# Mutating a minibinder against a DUF995 domain-containing protein

The surface covered by this binder was a patch of beta strands and neighbouring loops on a DUF995 domain-containing protein from Alphaproteobacteria. The binder was a 64-residue minibinder with two helices joined by a loop.

Target sequence: MTRIRGISAFAFTFLALTLNNSAFANNSDSGFNQMLGDDLKAVFNKTMMIGEYRAYRDETKTNNYTEFHYEDGSTDYKEGAQSERGVWTIVGPDKICYKYPESKFYKETYCFFVYESEGCFYKYSLQVMGLRGPLNYDYWSSRAVRKGSGKSCAAPVS

Starting binder: MRKFKNEEEREEEMEEFLESFLRDLEQLEELAKTSGNKEALEEIKEDFRKDMEEEFDEYFLRYF

Predicted complex (target, then binder):
Amino acid sequence: MTRIRGISAFAFTFLALTLNNSAFANNSDSGFNQMLGDDLKAVFNKTMMIGEYRAYRDETKTNNYTEFHYEDGSTDYKEGAQSERGVWTIVGPDKICYKYPESKFYKETYCFFVYESEGCFYKYSLQVMGLRGPLNYDYWSSRAVRKGSGKSCAAPVS
Amino acid sequence: MRKFKNEEEREEEMEEFLESFLRDLEQLEELAKTSGNKEALEEIKEDFRKDMEEEFDEYFLRYF
Repeated sequence: MTRIRGISAFAFTFLALTLNNSAFANNSDSGFNQMLGDDLKAVFNKTMMIGEYRAYRDETKTNNYTEFHYEDGSTDYKEGAQSERGVWTIVGPDKICYKYPESKFYKETYCFFVYESEGCFYKYSLQVMGLRGPLNYDYWSSRAVRKGSGKSCAAPVS
Repeated sequence: MRKFKNEEEREEEMEEFLESFLRDLEQLEELAKTSGNKEALEEIKEDFRKDMEEEFDEYFLRYF
């Protein structure tokens, strides 16, 4: 049986599907809601994200950044004294990807799944994702709020 | 390290992964044809391909 990516529904998890989507529909019992499709695009388009990385970054002496997302697919990224022009795009129903073509520092492509909790948007890399969402919701790469929303990201649960 | 219940489960997840991966690549290729960010999107596509091939090898082939 070989049709749908993203879950093991047909081999192990037919019971998981029968546990009903309404109980586990979006993993909202965790307080996190996955951003998908047009909603995912709408979260970032024409929006400045005010964000923070999980860890302090020695190169810039901060863990804070901003990134403005233009409708034409470009970004203005700032972290400490560094500024970068980037490109953003939605890949599939569930990923936002970035490239910084002229950066001497950020040379890779960076793709993330995005989850929202209380107005804070958490980015998870491919390596920390399982079939039903992040392996651990605490393993975010960065989290951000939309400028002007009046929201802030909560501290990790403690 | 991913653990699978049996060979059938591994095969099903491999095919699902490949279907999603190929769909995402096709989307990127089409977008790059019409975007003002063509060069950057081509780079995103190539890097995405490499990353997903690496994930495929690590998740599905290491225990083969």

All structures and effects below were computed, and none was confirmed by experiment. Each candidate was built from, and compared with, the best design so far, called the working design. Mutations always refer to the binder.

## 1. Leu28→Val/Ile44→Glu

Leu28, in the first helix, rested on the target's Val91, and Ile44, in the second, on its Lys99 and Thr109. With both mutations in place, the target was predicted to be engaged far worse than by the starting design. No reliable binding arrangement emerged. Shortening one greasy side chain and charging another may have undermined the interface core.

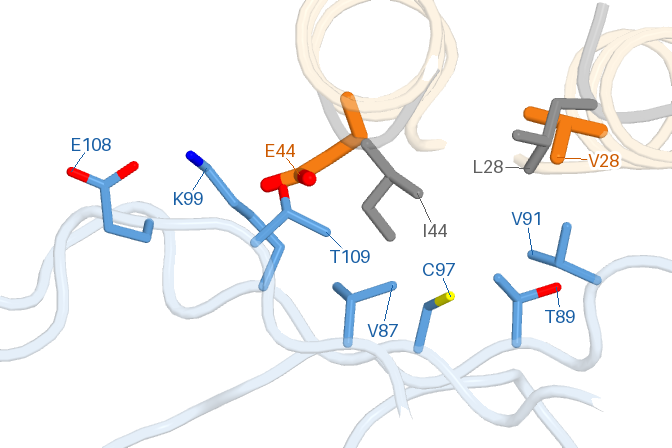
Leu28→Val/Ile44→Glu overlaid on the earlier pose near target Val91, Lys99 and Thr109, with old side chains gray, new ones orange and target residues blue. Throughout, dashed lines are the polar contacts of just the one model drawn; the text follows the consensus of the predictions, so the two can differ.

## 2. Asp51→Glu

Asp51, in the second helix, only grazed the target's Thr109. The predicted effect of lengthening it was about neutral, and the working design stayed unchanged. Glu51 reached target Leu126, but the binder shifted and its Gln27 stopped packing against target Val91, perhaps an even trade.

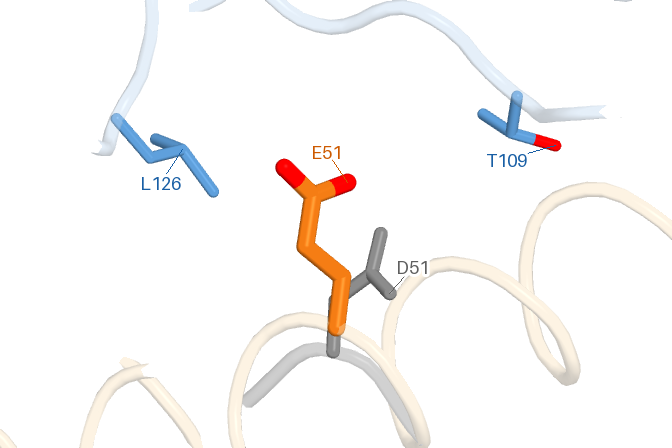
Asp51→Glu with target Thr109 and Leu126.

## 3. Glu13→Leu/Glu43→Thr

Glu13, in the first helix, lay against the target's Leu131, and Glu43, in the second, against its Lys99. For this pair, the computed result was a large loss of binding relative to the working design. The binder could not be placed with confidence. Removing an acid beside a lysine could be costly, though neither mutation was isolated.

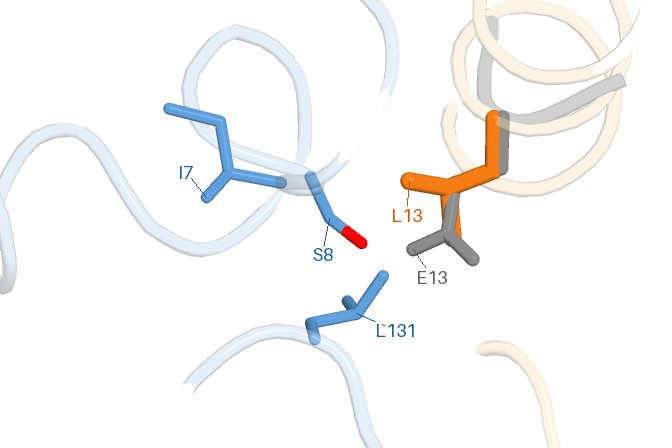
Glu13→Leu overlaid on the earlier pose near target Leu131.

## 4. Ile44→Met

Ile44 touched the target's Lys99 and Thr109. Methionine there appeared beneficial to predicted binding, and this became the working design. In a shifted pose, Met44 kept both contacts and added target Thr89, Cys97 and Tyr98. Its longer, flexible, unbranched chain probably settled across the strands where isoleucine could not reach.

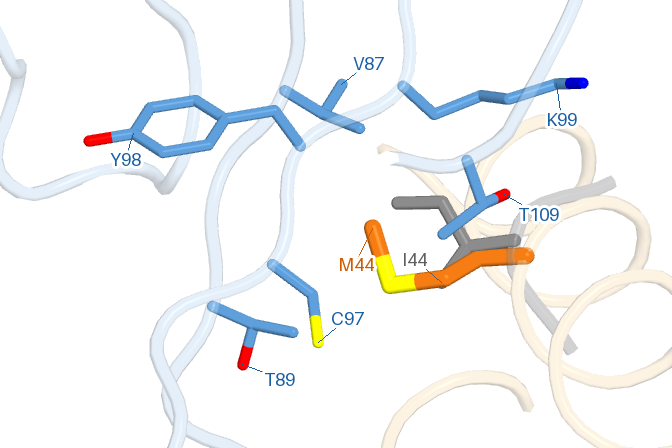
Ile44→Met with target Thr89, Cys97, Tyr98, Lys99 and Thr109.

## 5. Asp24→Ser

Asp24, in the first helix, packed against the target's Val91 and formed a salt bridge with its Lys95. The serine variant's modelled interaction lost strength against the working design, so it was dropped. The pose moved, and Ser24 merely brushed target Val91, Gly92 and Lys95. Being short and uncharged, serine could not replace the salt bridge, which likely explained the loss.

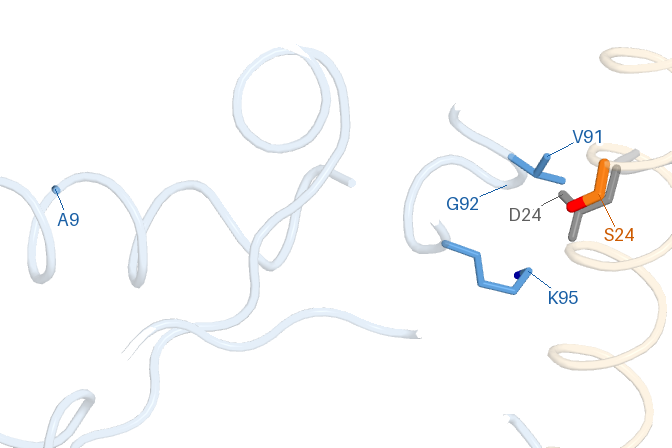
Asp24→Ser with target Val91, Gly92 and Lys95.

## 6. Met44→Trp/Lys50→Ser/Glu55→Tyr

Met44 sat among the target's Thr89, Cys97, Tyr98, Lys99 and Thr109, while Lys50 and Glu55, further along the same helix, had no consistent partners. This variant was predicted to bind far less strongly, and no dependable pose was found. Rigid, bulky tryptophan may not have fitted where methionine did, although the other mutations could have contributed.

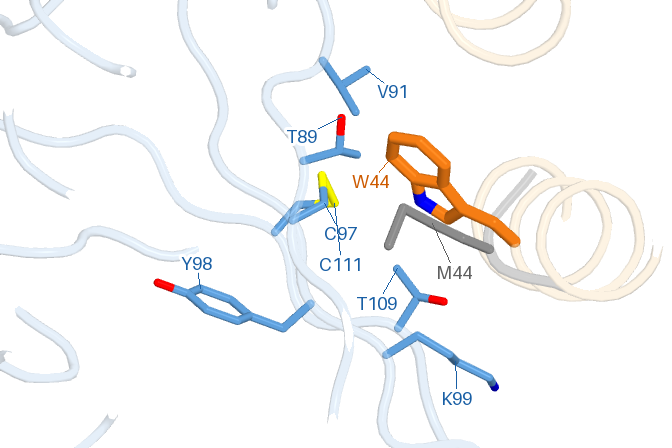
Met44→Trp overlaid on the earlier pose among target Thr89, Cys97, Tyr98, Lys99 and Thr109.

## 7. Glu13→Leu/Asn37→Tyr

Glu13 had lain against the target's Leu131. Asn37, in the connecting loop, hydrogen-bonded to the backbone of target Asp72 and touched Val87. With these mutations, the target was predicted to be engaged better, and both entered the working design.

Leu13 gave target Leu131 a nonpolar partner, while Tyr37 hydrogen-bonded to target Asp72 and spread over Asp72, Gly73, Ser74 and Val87. The binder shifted, gaining a salt bridge from its Glu16 to target Arg132 and a hydrogen bond from its Tyr59 to the backbone of target Met129. Either mutation could have driven the gain. Leucine's acceptance here cast suspicion on Glu43→Thr in candidate 3, though the backgrounds differed.

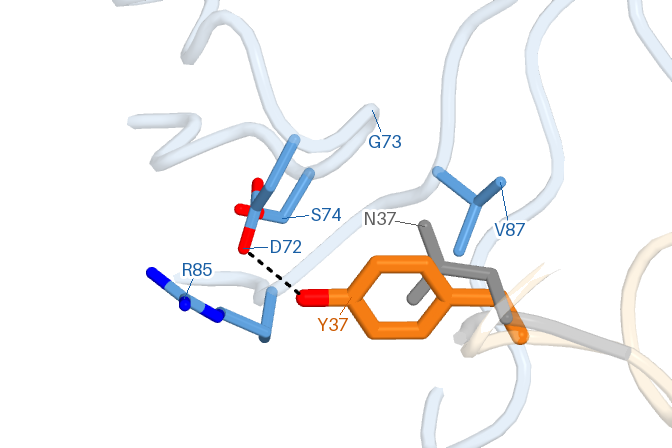
Asn37→Tyr with target Asp72, Gly73, Ser74 and Val87.

## 8. Gln27→Asn/Asp47→Gln/Glu55→Asp

Gln27, in the first helix, hydrogen-bonded to the target backbone at Ile90 and Gly92 and touched Val91. Asp47, in the second, formed a salt bridge with target Lys99 and hydrogen bonds with Thr109, including its backbone. Glu55 now rested on target Leu126. The predicted effect on binding was a large reduction, with no trustworthy pose. These mutations looked conservative, but hydrogen bonds depend on exact reach, and Gln47 also lacked the charge. The cost could not be apportioned.

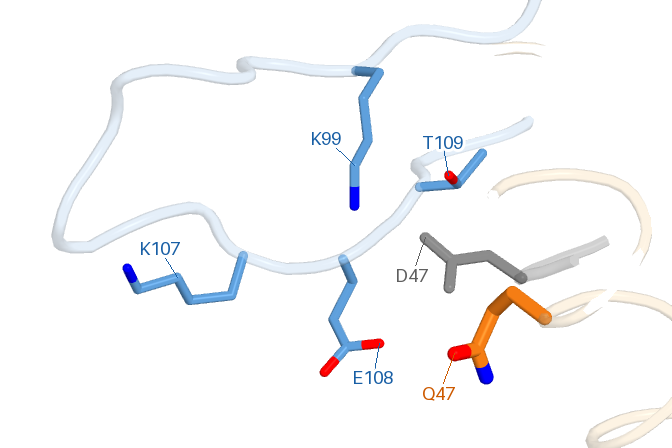
Asp47→Gln overlaid on the earlier pose near target Lys99 and Thr109.

## 9. Asp47→Asn/Tyr59→Trp

Asp47 held the target's Lys99 and Thr109, and Tyr59, late in the second helix, hydrogen-bonded to the target backbone at Leu126 and Met129. The computed result was a heavy loss of binding, and the binder's position was left uncertain. Asparagine kept aspartate's size without its charge, and tryptophan lacked tyrosine's hydroxyl. Together with candidate 8, this suggested that the Asp47 charge mattered, without isolating it.

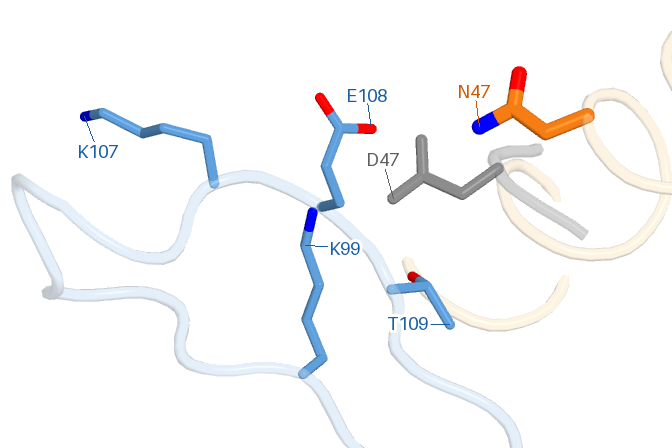
Asp47→Asn overlaid on the earlier pose near target Lys99 and Thr109.

## 10. Arg2→Tyr/Gln27→Ser/Glu55→Leu

Arg2, near the binder's N-terminus, hydrogen-bonded to the backbone of target Met129. Gln27 bonded to the target backbone at Ile90 and Gly92, and Glu55 touched target Leu126. The trio appeared strongly detrimental to predicted binding.

In a shifted pose, Tyr2 hydrogen-bonded to target Arg54 and packed against Arg54, Val128 and Tyr139. However, Ser27 had no stable contact, Leu55 hardly reached target Leu126, and the bonds from binder Glu16 to target Arg132 and binder Tyr59 to target Met129 disappeared. The new contacts apparently could not pay for the lost ones.

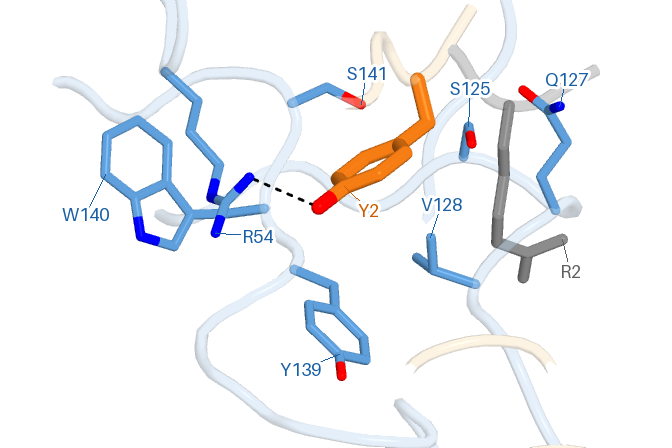
Arg2→Tyr near target Arg54, Val128 and Tyr139, with the old binder overlaid on the new pose.

## 11. Ala40→Phe/Phe48→His

Both positions were in the second helix, Ala40 against the target's Val87 and Phe48 against its Val91 and Lys95. The variant's modelled interaction lost much of the working design's strength. Phe40 added target Pro101, but His48 kept only Lys95, and binder Tyr37 lost its hydrogen bond to target Asp72. Histidine may have been too polar to cover the valine, or Phe40 may have crowded the nearby loop.

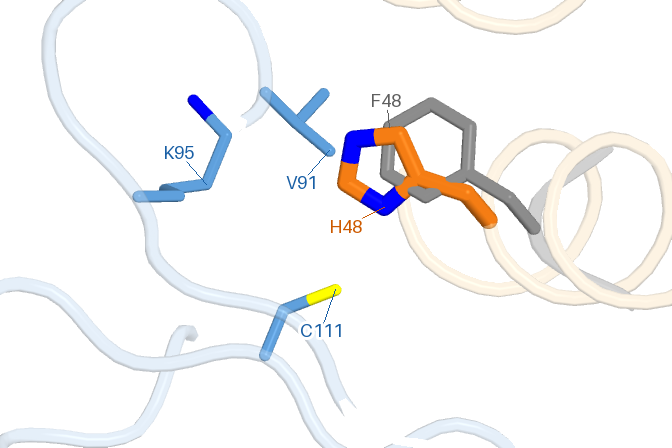
Phe48→His with target Val91, Lys95 and Cys111.

## 12. Leu13→Phe/Met44→Lys

Leu13 touched the target's Leu131, and Met44 its Thr89, Cys97, Tyr98 and Thr109. This candidate was expected to bind much less strongly, and it yielded no convincing pose. Lysine resembles methionine in shape, but it would have put a positive charge in a packed site beside target Lys99. That was a plausible cause, though Phe13 was not tested separately.

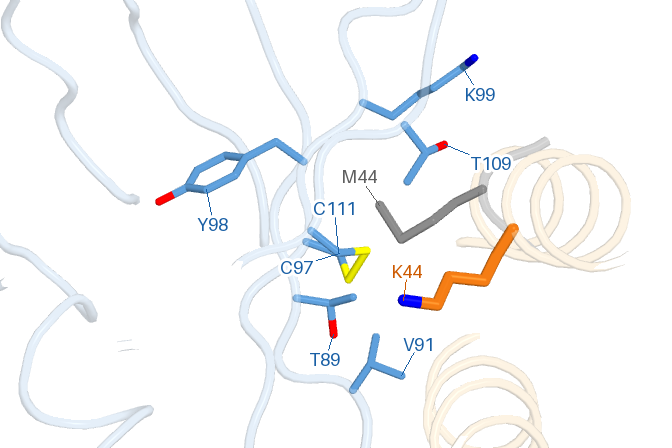
Met44→Lys overlaid on the earlier pose among target Thr89, Cys97, Tyr98, Lys99 and Thr109.

## 13. Glu26→Lys/Gly36→Lys/Ala40→Thr

Glu26 in the first helix and Gly36 in the loop made no lasting target contact, while Ala40 touched target Val87. With all three mutations, the target was predicted to be engaged better, and they were carried forward.

Lys26 still had no partner, but Lys36 formed a salt bridge with target Asp72, and Thr40 reached target Val87, Lys99 and Pro101. Binder Leu41 also picked up target Val87, and Met44 regained target Lys99. The new charge pair and fuller packing were both plausible contributors.

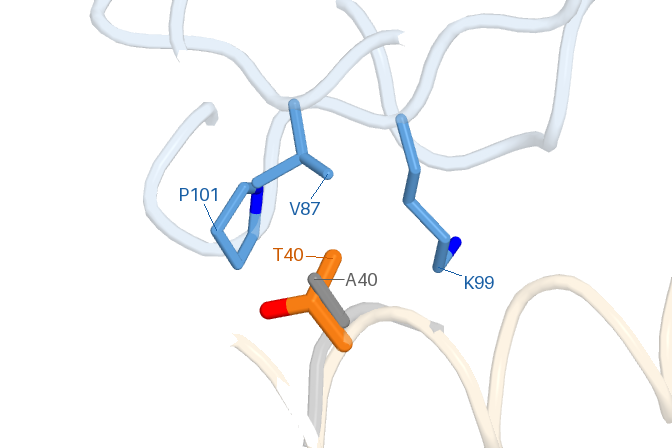
Ala40→Thr near target Val87, Lys99 and Pro101, with the old binder overlaid on the new pose.

## 14. Arg2→Tyr/Glu42→Ile

In the current working design, neither Arg2 nor the second helix's Glu42 contacted the target consistently. The predicted effect of replacing them was roughly neutral, and neither mutation was kept. Tyr2 settled on target Leu131, Ile42 found no partner, and binder Met44 lost target Lys99. Again, an extra contact did not guarantee a gain.

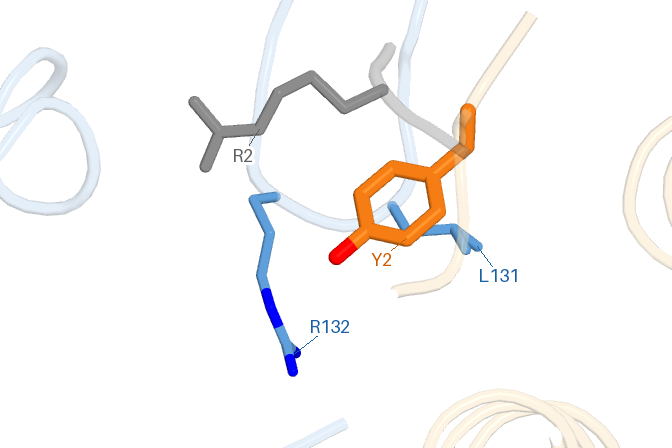
Arg2→Tyr near target Leu131 and Arg132, with the old binder overlaid on the new pose.

## 15. Glu16→Ile/Leu61→Pro

Glu16, in the first helix, now only skimmed the target's Arg132, and Leu61, near the end of the second, had no regular contact. The computed result for binding was a loss relative to the working design.

Neither new residue engaged the target. The pose shifted, and binder Phe48 gained target Cys97, while Leu31 and Leu41 lost target Thr89 and Val87, respectively. Proline may have disturbed the helix, or the acid may have offered longer-range attraction, but the contacts did not settle this.

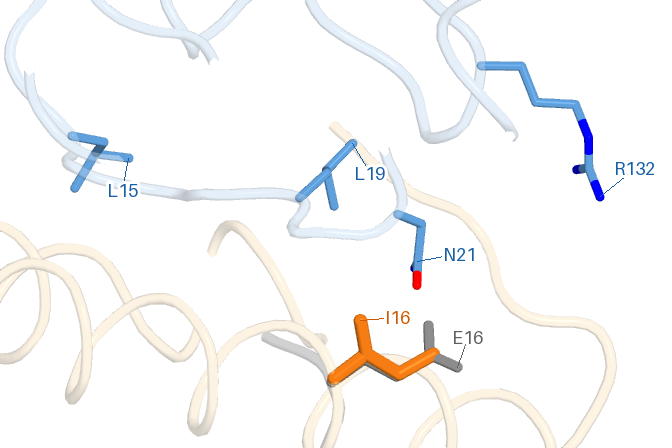
Glu16→Ile with target Leu15, Leu19 and Arg132.

## 16. Arg2→Tyr/Glu16→Ile/Met52→Thr

Arg2 had no steady partner, Glu16 lightly touched the target's Arg132, and Met52, in the second helix, packed against its Leu126. The combination appeared detrimental to predicted binding and was not kept.

Tyr2 reached target Leu131, but Ile16 and Thr52 held no contacts. As the binder shifted, its Tyr59 and Phe60 left target Leu131, and its Glu43 left target Lys99. Threonine was probably too short to replace methionine, though Glu16→Ile, shared with candidate 15, was also suspect.

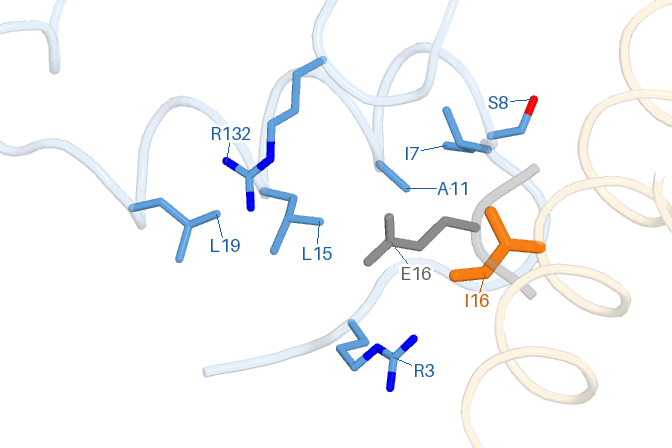
Glu16→Ile with target Leu15, Leu19 and Arg132.

## The resulting design

Candidate 13 was the overall best, with a confidently modelled interface and predicted binding far better than the start. It carried Glu13→Leu/Glu26→Lys/Gly36→Lys/Asn37→Tyr/Ala40→Thr/Ile44→Met.

Final binder: MRKFKNEEEREELMEEFLESFLRDLKQLEELAKTSKYKETLEEMKEDFRKDMEEEFDEYFLRYF

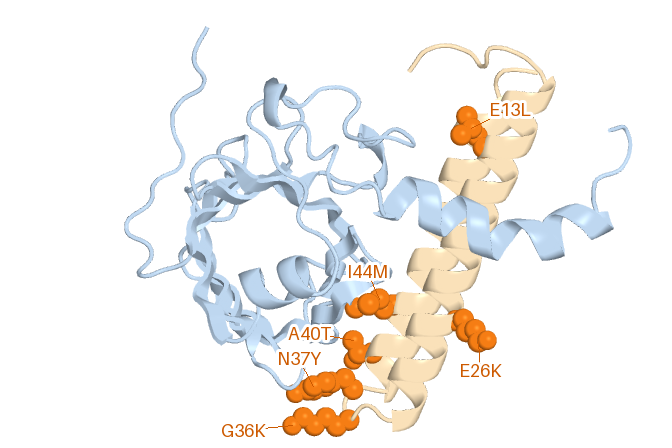
The final complex, with the target pale blue, the binder pale orange and side chains that differ from the start as orange spheres.

## What this target wanted

The predictions favored a nonpolar core with well-matched polar groups around it. The clearest evidence came from single mutations, which supported flexible methionine at binder position 44, over the target's Thr89, Cys97 and Tyr98, and aspartate at 24, opposite its Lys95.

Combined mutations gave less direct support for keeping binder Asp47 and Glu43 beside target Lys99, Gln27 on the target backbone, and Leu28 and Phe48 over target Val91. At the edges, the favored design placed Lys36 and Tyr37 by target Asp72, modestly sized Thr40 on target Val87, and Leu13, Met52, Tyr59 and Phe60 against the target's Leu126 and Leu131.

The predictions argued against charged or very bulky residues at binder position 44, removing the acids that faced target lysines, shortening Gln27, and trading established contacts for new ones near the binder's N-terminus.